# Reading a nanobody interface on a Paenibacillus AraC/XylS-type protein

The target is an HTH araC/xylS-type domain-containing protein from Paenibacillus, or possibly one domain of it: MMVTTTLETEVENRGQIKLTGKHQQIVDTMLRHINQHYMEPNLSVETLVDITGLSTNYVRRVFKAATSQSFSEYTARLRFQKVKELLTETDLPAVRIGERVGFINSSYFYVSFKKFTGKTPDLYRKHYKEATN

The starting binder is a 122-residue nanobody: QVQLVESGGGSVQPGESLRLSCQASGRTDNIHILAWYRQAPGKQRELVARISVLGFTVYGDSAWGRFTISRDNTRNTVYLQMTSLNVEDTAVYYCNGIDIDLDSDKPPIDYWGRGTQVTVSS

The predicted pose of the binder on its target:
């Protein structure tokens, strides 16, 4: 169940600034695909190009206009949110969690998670488990 | 041609709240992204938050957990609700609007307001 919806379901056609219905369909298609596949290492802007049949530049522009972030930023947020969940809900080693959410390179995973959260994966887990006993 | 006008700045004590407003006027049809930036004396301008016409938000590090961006598309207005203010939040806050023509290859156009001062002091 999604608490937050795309704005076209909440703010559609209410004022002077809006996306067209055609652009809304494109955005919905892209977001649905990302939400279903973000843990796959091969997910890329090119997969969005393939499913929409539109140019790379157009896909990037529509995605940025609709979400205020790039494909890469959006996908990274989903992956790292899932990493946080797995770190706190399981005892899987951090390297296995990185692989499970779509990171091929484990060093890149550790550096990027620390940039995203401010903590290494092991510190994130440790702080959470200490707070919850 | 787009004009952005900020309001709601002022002086407050640490821990207090402020709500900034920015109204866009002119040719606003393609202003898909509205944002707040800030610049403290001697520092570079930094993103506080941005919001798309669809309501997707991105927050800068300084805003995380304390500030909320929202927009009213019927009034072409973007708001910044700031809570738990501290002295490091003292800055000029700028409204930014990004014109993105989805039906062309023209580069996006940035528009900036004149800014509104926020001062946090005892």
């Amino acid at each position: 169940m999604m608490v937050t919806t795309t704005l076209e379901t909440e703010v559609e056609n209410r004022g002077q600034i809006k996306l067209t219905g055609k652009h809304q369909q494109i955005v919905d298609t892209m977001l649905r695909h990302i939400n279903q596949h973000y843990m796959e290492p091969n997910l890329s802007v090119e997969t969005l190009v393939d499913i929409t049949g539109l140019s790379t530049n157009y896909v990037r522009r529509v995605f940025k206009a609709a979400t205020s972030q790039s494909f890469s930023e959006y996908t990274a947020r989903l992956r790292f949110q899932k990493v946080k969940e797995l770190l706190t809900e399981t005892d899987l080693p951090a390297v296995r969690i990185g692989e499970r959410v779509g990171f091929i390179n484990s060093s890149y995973f550790y550096v990027s998670f620390k940039k995203f959260t401010g903590k290494t994966p092991d510190l994130y887990r440790k702080h959470y488990k200490e707070a919850t006993n | 041609q787009v004009q952005l006008v900020e309001s709601g700045g002022g002086s407050v004590q640490p821990g207090e709240s402020l709500r900034l407003s920015c109204q866009a006027s002119g040719r606003t049809d393609n202003i898909h992204i509205l944002a707040w930036y800030r610049q403290a004396p001697g520092k570079q301008r930094e993103l506080v938050a941005r919001i798309s016409v669809l309501g997707f938000t991105v927050y800068g590090d300084s805003a995380w957990g304390r500030f909320t961006i929202s927009r009213d598309n019927t009034r072409n207005t973007v708001y910044l609700q700031m809570t738990s203010l501290n002295v490091e939040d003292t800055a000029v806050y700028y409204c930014n609007g990004i014109d993105i023509d989805l039906d062309s290859d023209k580069p996006p156009i940035d528009y900036w307001g004149r800014g509104t001062q926020v001062t946090v002091s005892s």

The site is largely helical, centred on target Arg61 to Thr67 and flanked by loops carrying Ile17, Leu19 and Ser68. All three binder CDRs reach it. Numbering is sequential along each chain and follows no antibody scheme. Every structure and outcome here is computed, with nothing measured at the bench.

## 1. Arg50Leu + Lys106Glu

In CDR2, Arg50 hydrogen-bonds to the target's Ser68 backbone and salt-bridges Glu73, though it lies near the like charge of Lys64. In CDR3, the Lys106 backbone bonds to target Arg61. According to the model, this pair sharply decreases binding.

No reliable pose emerges. Losing Arg50's polar contacts is a plausible cause, but the charge reversal at 106 could contribute.

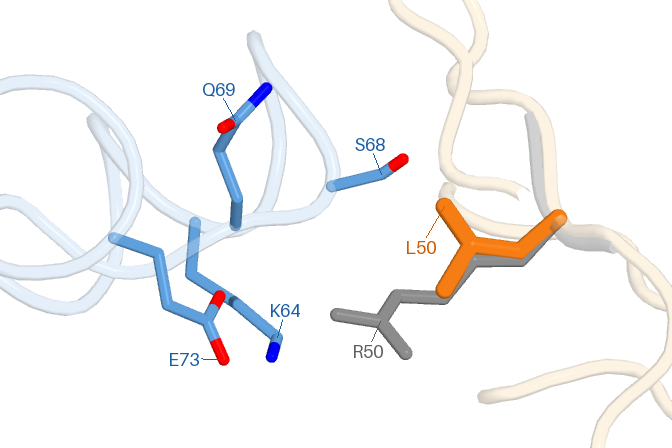
Arg50Leu overlaid on the earlier pose, with the old side chain gray, the new one orange, and target Lys64, Ser68 and Glu73 blue. In every panel, a dashed line is a polar contact in that particular model; the discussion ignores those that don't recur across predictions.

## 2. Ile33Arg + Leu54Met

Ile33 in CDR1 rests against target Lys64 and Ser68, and Leu54 in CDR2 against target Leu7, Leu19 and Ala66. If tested, this mutant should come out far behind the working design.

Its placement is uncertain. Arginine might be repelled by target Lys64, and flexible methionine may fit less snugly than leucine.

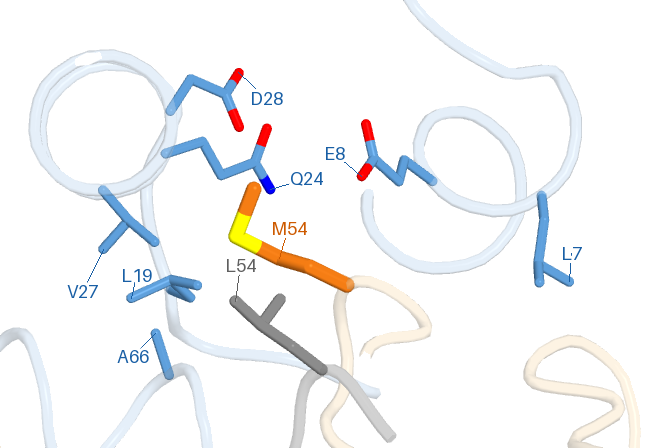
Leu54Met beside target Leu7, Leu19 and Ala66.

## 3. Phe56Gln + Leu102Val

Phe56 in CDR2 lies against target Leu31 and Thr67, while Leu102 in CDR3 meets target His23, Arg61 and Val62. Were the binder to take on both mutations, the expected result would be a loss of binding.

The model cannot dock it convincingly. Both mutations remove hydrophobic surface, so either could loosen the packing.

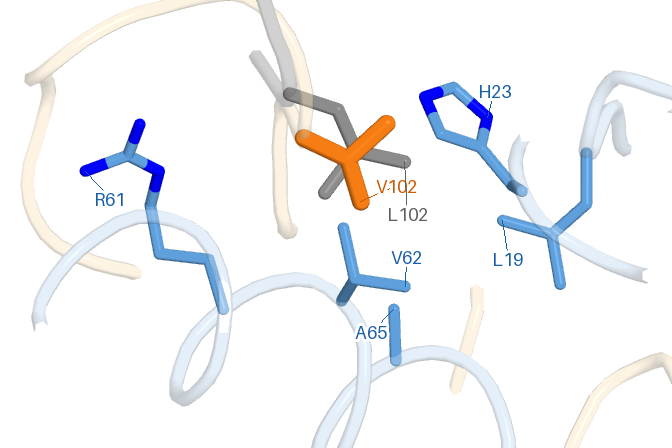
Leu102Val among target His23, Arg61 and Val62.

## 4. Asp101Leu

Asp101 in CDR3 hydrogen-bonds to target Arg61 through its backbone. In a word, the prediction for leucine is neutral.

That bond survives, probably because it needs no particular side chain. Binder Ile100 gains a backbone bond to target Arg61, and binder Asp103 a hydrogen bond to target Tyr58, without evident benefit. Asp101 stays.

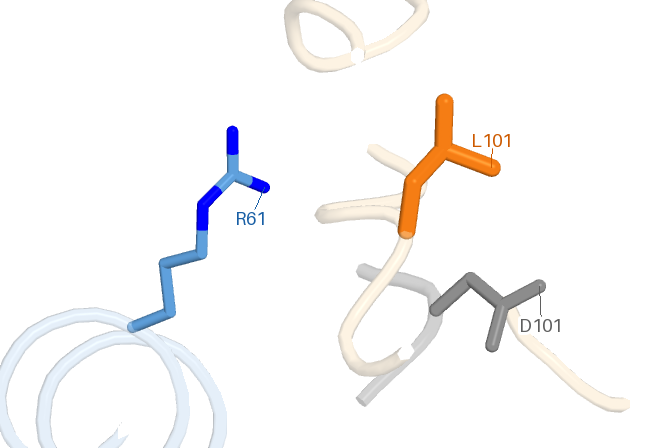
Asp101Leu beside target Arg61.

## 5. Leu54Ala + Asp105Trp

Leu54 sits on the target's Leu7, Leu19 and Ala66, whereas Asp105 in CDR3 only grazes target Arg61. The forecast for the pair: likely a far poorer binder than the working design.

There is no trustworthy pose to inspect. Alanine may leave a hydrophobic patch uncovered, or tryptophan may crowd CDR3.

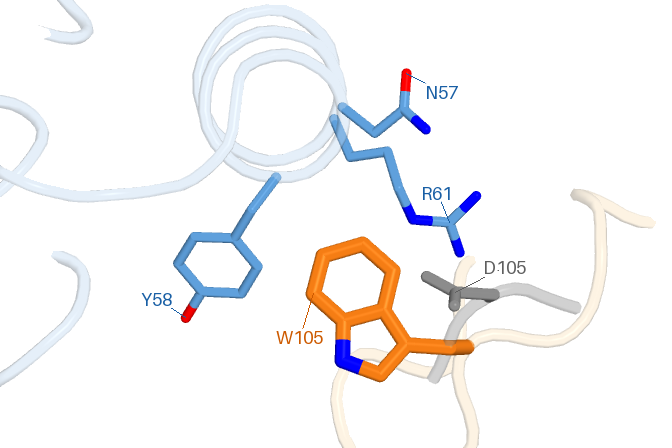
Asp105Trp overlaid on the earlier pose, near target Asn57, Tyr58 and Arg61.

## 6. Leu102Ile

Leu102 contacts target His23, Arg61 and Val62. Carrying isoleucine there, the binder is predicted to interact more strongly, and this mutant becomes the working design.

Ile102 keeps target His23 and Val62, adds Tyr58 and Ala65, and bonds to Arg61 through its backbone. Binder Asp103 gains hydrogen bonds to target His23 and Tyr58, and binder Ile100 reaches target Lys64. Since size is unchanged, branching nearer the backbone probably seats the loop better.

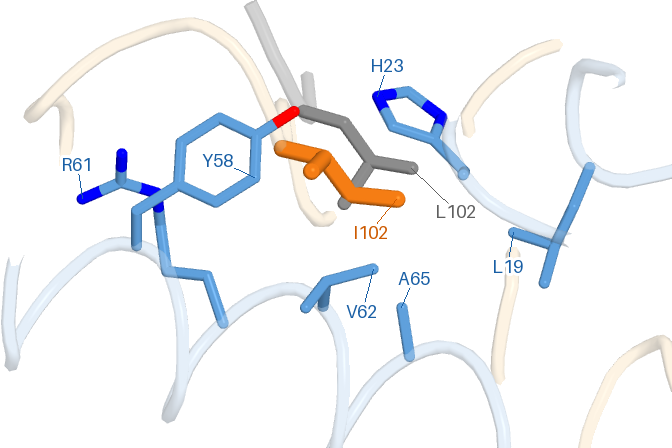
Leu102Ile among target His23, Tyr58, Val62 and Ala65.

## 7. Asp29Glu

Asp29 in CDR1 just brushes target Ile17. The model finds binding essentially unaffected by the mutation.

The longer glutamate reaches target Lys18, but this peripheral contact seems to add little, and it is not kept.

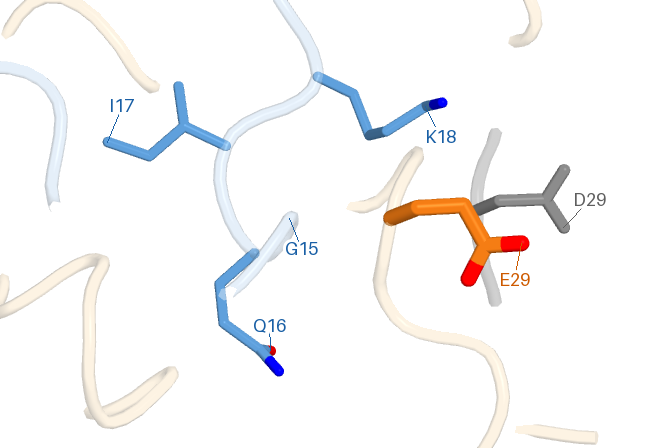
Asp29Glu beside target Ile17 and Lys18.

## 8. Gly55Tyr + Ile102Phe

Gly55 in CDR2 has no persistent target contact, while Ile102 nestles among target His23, Tyr58, Val62 and Ala65. In a test, this mutant would be expected to trail the working design badly.

No dependable pose is found. Phenylalanine may be too large at 102, or CDR2 may need glycine's backbone freedom.

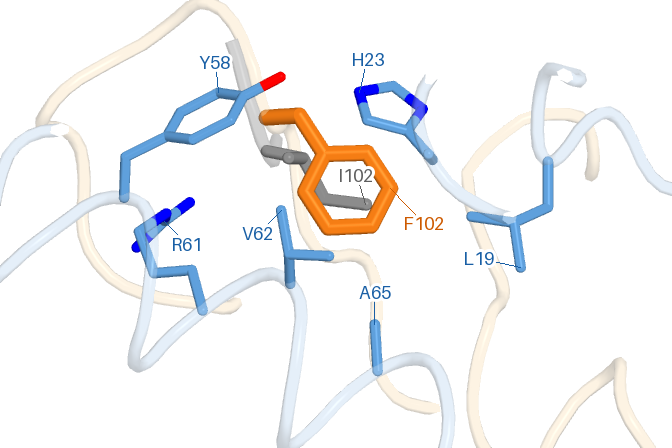
Ile102Phe among target His23, Tyr58, Val62 and Ala65.

## 9. Asp101Leu

With Ile102 beside it, Asp101 hardly meets target Arg61. Were leucine to replace it, the predicted result would be no real change in binding.

Backbone bonds to target Arg61 appear at binder positions 100, 101 and 106, while Ile102's bond and Asp105's salt bridge to it disappear. The exchange apparently evens out, and Asp101 stays.

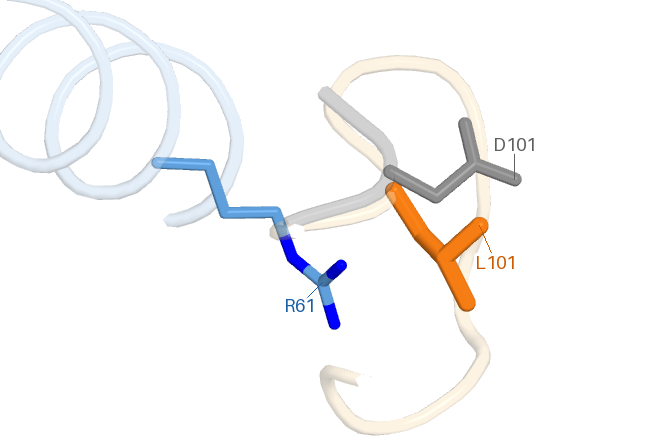
Asp101Leu with target Arg61.

## 10. Leu54Tyr + Phe56Asn

Leu54 now touches target Leu19, Gln24 and Ala66, and Phe56 touches target Thr67 and Tyr74. Summed up briefly, the computed outcome is much worse.

The complex is left unresolved. Tyrosine may overfill one position while asparagine strips aromatic packing from the other.

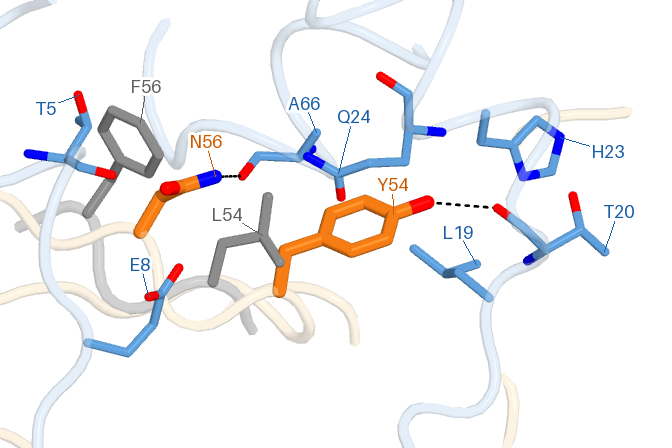
Leu54Tyr + Phe56Asn with target Leu19, Gln24 and Ala66.

## 11. Ile102Leu + Ser104Thr

Ile102 occupies the patch around target Val62, and both it and Ser104 bond to target Arg61 through their backbones. The prediction for this pair: likely a poorer binder than the working design.

Thr104 keeps its bond, and binder Asp101 and Lys106 gain similar ones. However, Leu102 leaves target Tyr58, binder Asp103 loses its hydrogen bonds, and binder Asp105 its salt bridge. This largely reverses mutant 6, implicating leucine without clearing threonine.

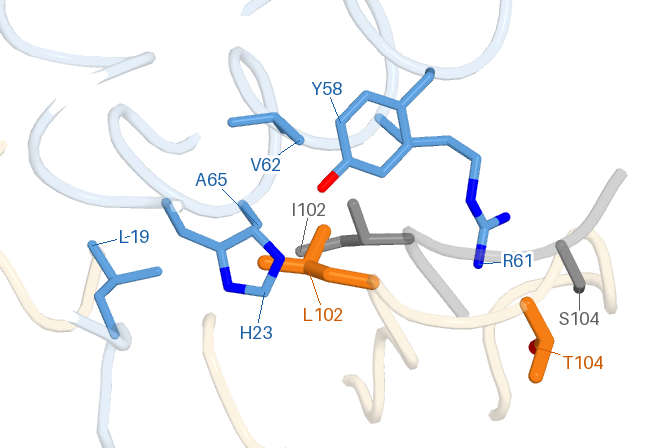
Ile102Leu + Ser104Thr near target His23, Tyr58 and Arg61.

## 12. Thr28Met + Ser52Gln

Thr28 in CDR1 skims target Ile17. Ser52 in CDR2 hydrogen-bonds to the target's Ala66 backbone, tucked against Thr67 and Ser68. Carrying both mutations, the binder forms a far weaker modelled interaction.

It has no settled pose. Glutamine is probably too long for serine's niche, though methionine's share is unknown.

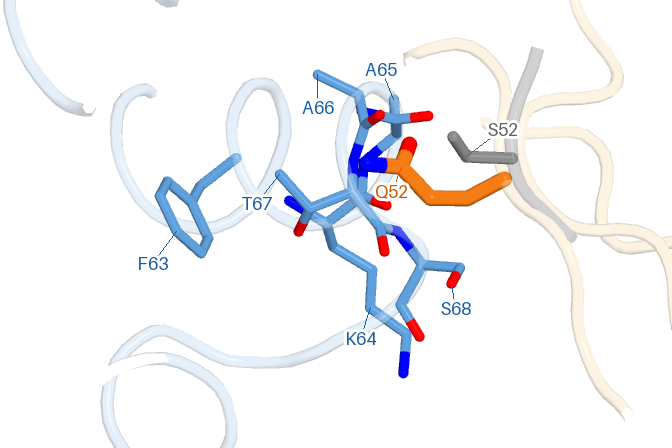
Ser52Gln overlaid on the earlier pose, against target Ala66, Thr67 and Ser68.

## 13. His32Tyr + Ile98Arg

His32 in CDR1 leans on target Ala65, and Ile98 in CDR3 makes no lasting target contact. According to the model, the pair increases binding, and both join the working design.

Tyr32 spans target Ile17, Leu19 and Ala65. Binder Asn76 also meets target Ile17, and binder Asp103 gains a salt bridge to target Lys22. The larger ring is a tempting explanation, but Arg98, still without a steady target contact, could act by shaping CDR3.

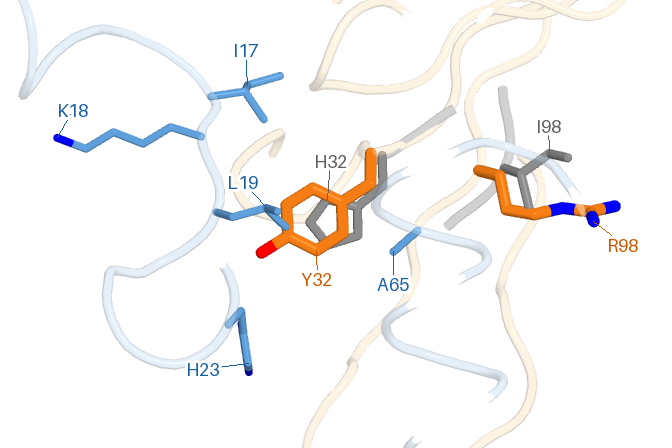
His32Tyr + Ile98Arg with target Ile17, Leu19 and Ala65.

## 14. Asp29Glu

Asp29 still lies at the fringe of target Ile17. If tested, the glutamate mutant should come out level with the working design.

Glu29 makes the same glancing contact, again suggesting that the acid's length matters little. It is not retained.

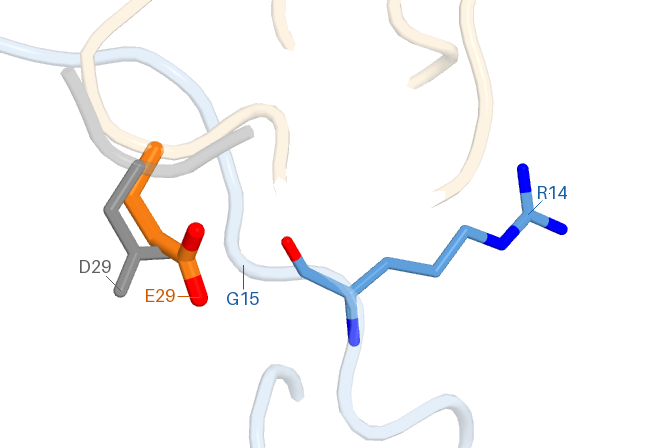
Asp29Glu near target Arg14 and Gly15.

## 15. Thr28Ile

Thr28 likewise scarcely reaches target Ile17. Were the binder to take isoleucine here, no appreciable change in binding would be expected.

Ile28 packs against target Gly15 and Ile17, and binder Asn76 bonds to their backbones. Meanwhile binder Tyr32 and Thr74 lose target Ile17 and Gln16, respectively. Gains and losses may cancel, and Thr28 stays.

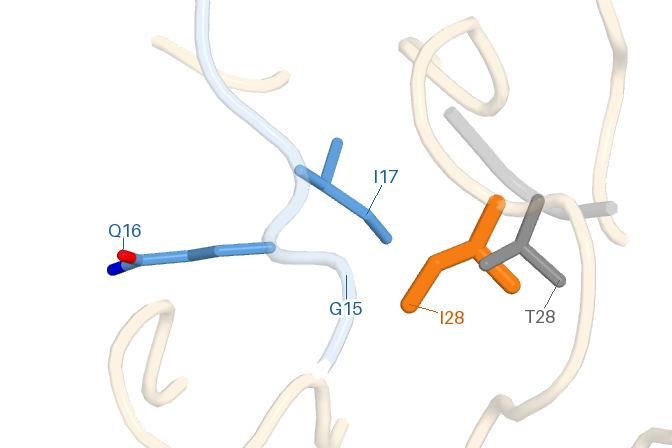
Thr28Ile beside target Gly15, Gln16 and Ile17.

## 16. Ile33Val + Asp103Asn

Ile33 contacts target Lys64 and Ser68, while Asp103 pairs with target Lys22 and hydrogen-bonds to His23 and Tyr58. The predicted verdict, in short, is far worse.

These modest chemical changes leave no credible pose. Asparagine lacks the charge for a salt bridge and valine offers less packing surface, so either might be responsible.

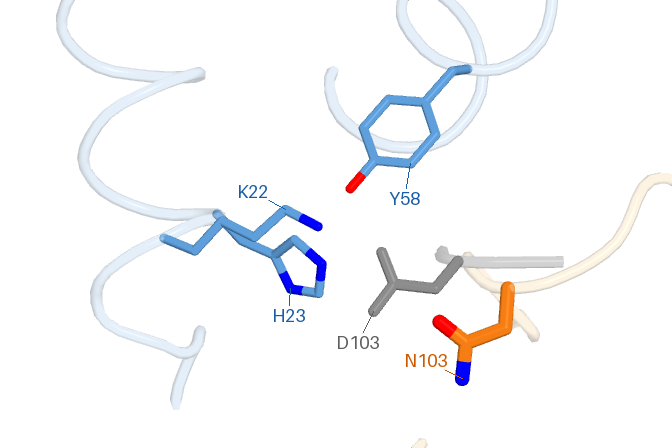
Asp103Asn overlaid on the earlier pose, facing target Lys22, His23 and Tyr58.

## 17. Asp101Leu

Asp101 remains in only marginal contact with target Arg61. The forecast for leucine in this background: likely a far poorer binder than the working design.

No reliable pose remains, and the target contacts do not explain why. The mutation is neutral before Tyr32 and Arg98 arrive, so Asp101 may now balance Arg98's charge within CDR3, though that is conjecture.

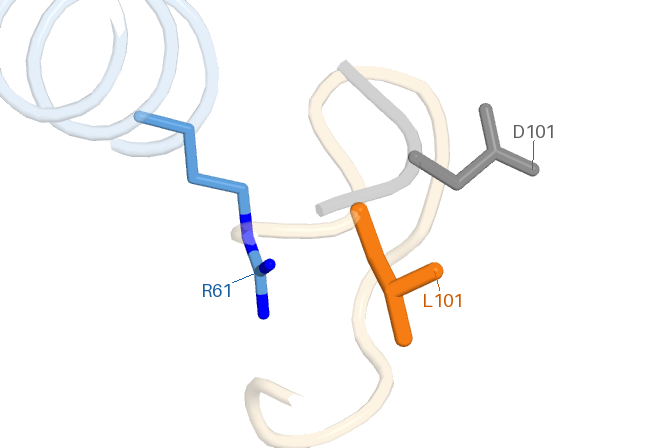
Asp101Leu next to target Arg61.

## The final design and what the target wants

The best design carries His32Tyr + Ile98Arg + Leu102Ile. It is predicted to bind far better than the start, with moderate confidence in the modelled interface.

Its sequence is: QVQLVESGGGSVQPGESLRLSCQASGRTDNIYILAWYRQAPGKQRELVARISVLGFTVYGDSAWGRFTISRDNTRNTVYLQMTSLNVEDTAVYYCNGRDIDIDSDKPPIDYWGRGTQVTVSS

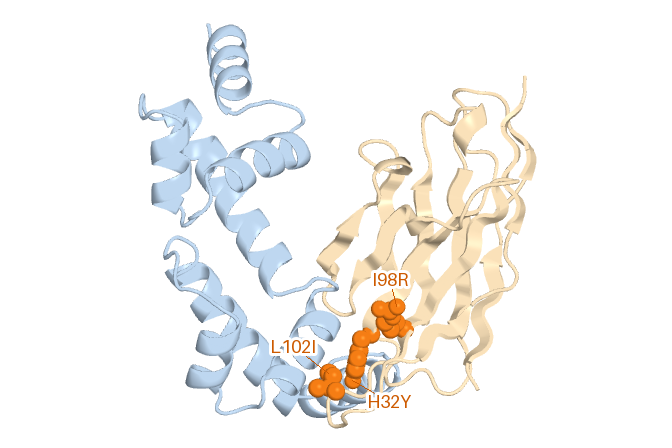
The final complex, with the target pale blue, the binder pale orange, and the His32Tyr, Ile98Arg and Leu102Ile side chains as orange spheres.

The predictions favor close hydrophobic packing bordered by polar contacts. The clearest preference is isoleucine over leucine at binder position 102, against target His23, Tyr58, Val62 and Ala65. Beside it, the favored design has acids at 103 and 105 for target Lys22 and Arg61, with the CDR3 backbone also holding Arg61.

Elsewhere the evidence comes from paired mutations, so it is less specific. It favors binder Tyr32 over the target's Ile17 and Leu19 patch, accompanied by binder Arg98. It also favors keeping the binder's hydrophobic Ile33, Leu54 and Phe56, along with Arg50 and small Ser52 for bonding to the target backbone.

The predictions discourage adding bulk at binder positions 52, 54, 55 and 102, trimming the hydrophobic contacts, or removing the CDR3 acids. The mutations tried at 28 and 29 offer no gain. Asp101 is best kept once Tyr32 and Arg98 are present, since a mutation tolerated in one background can be costly in another.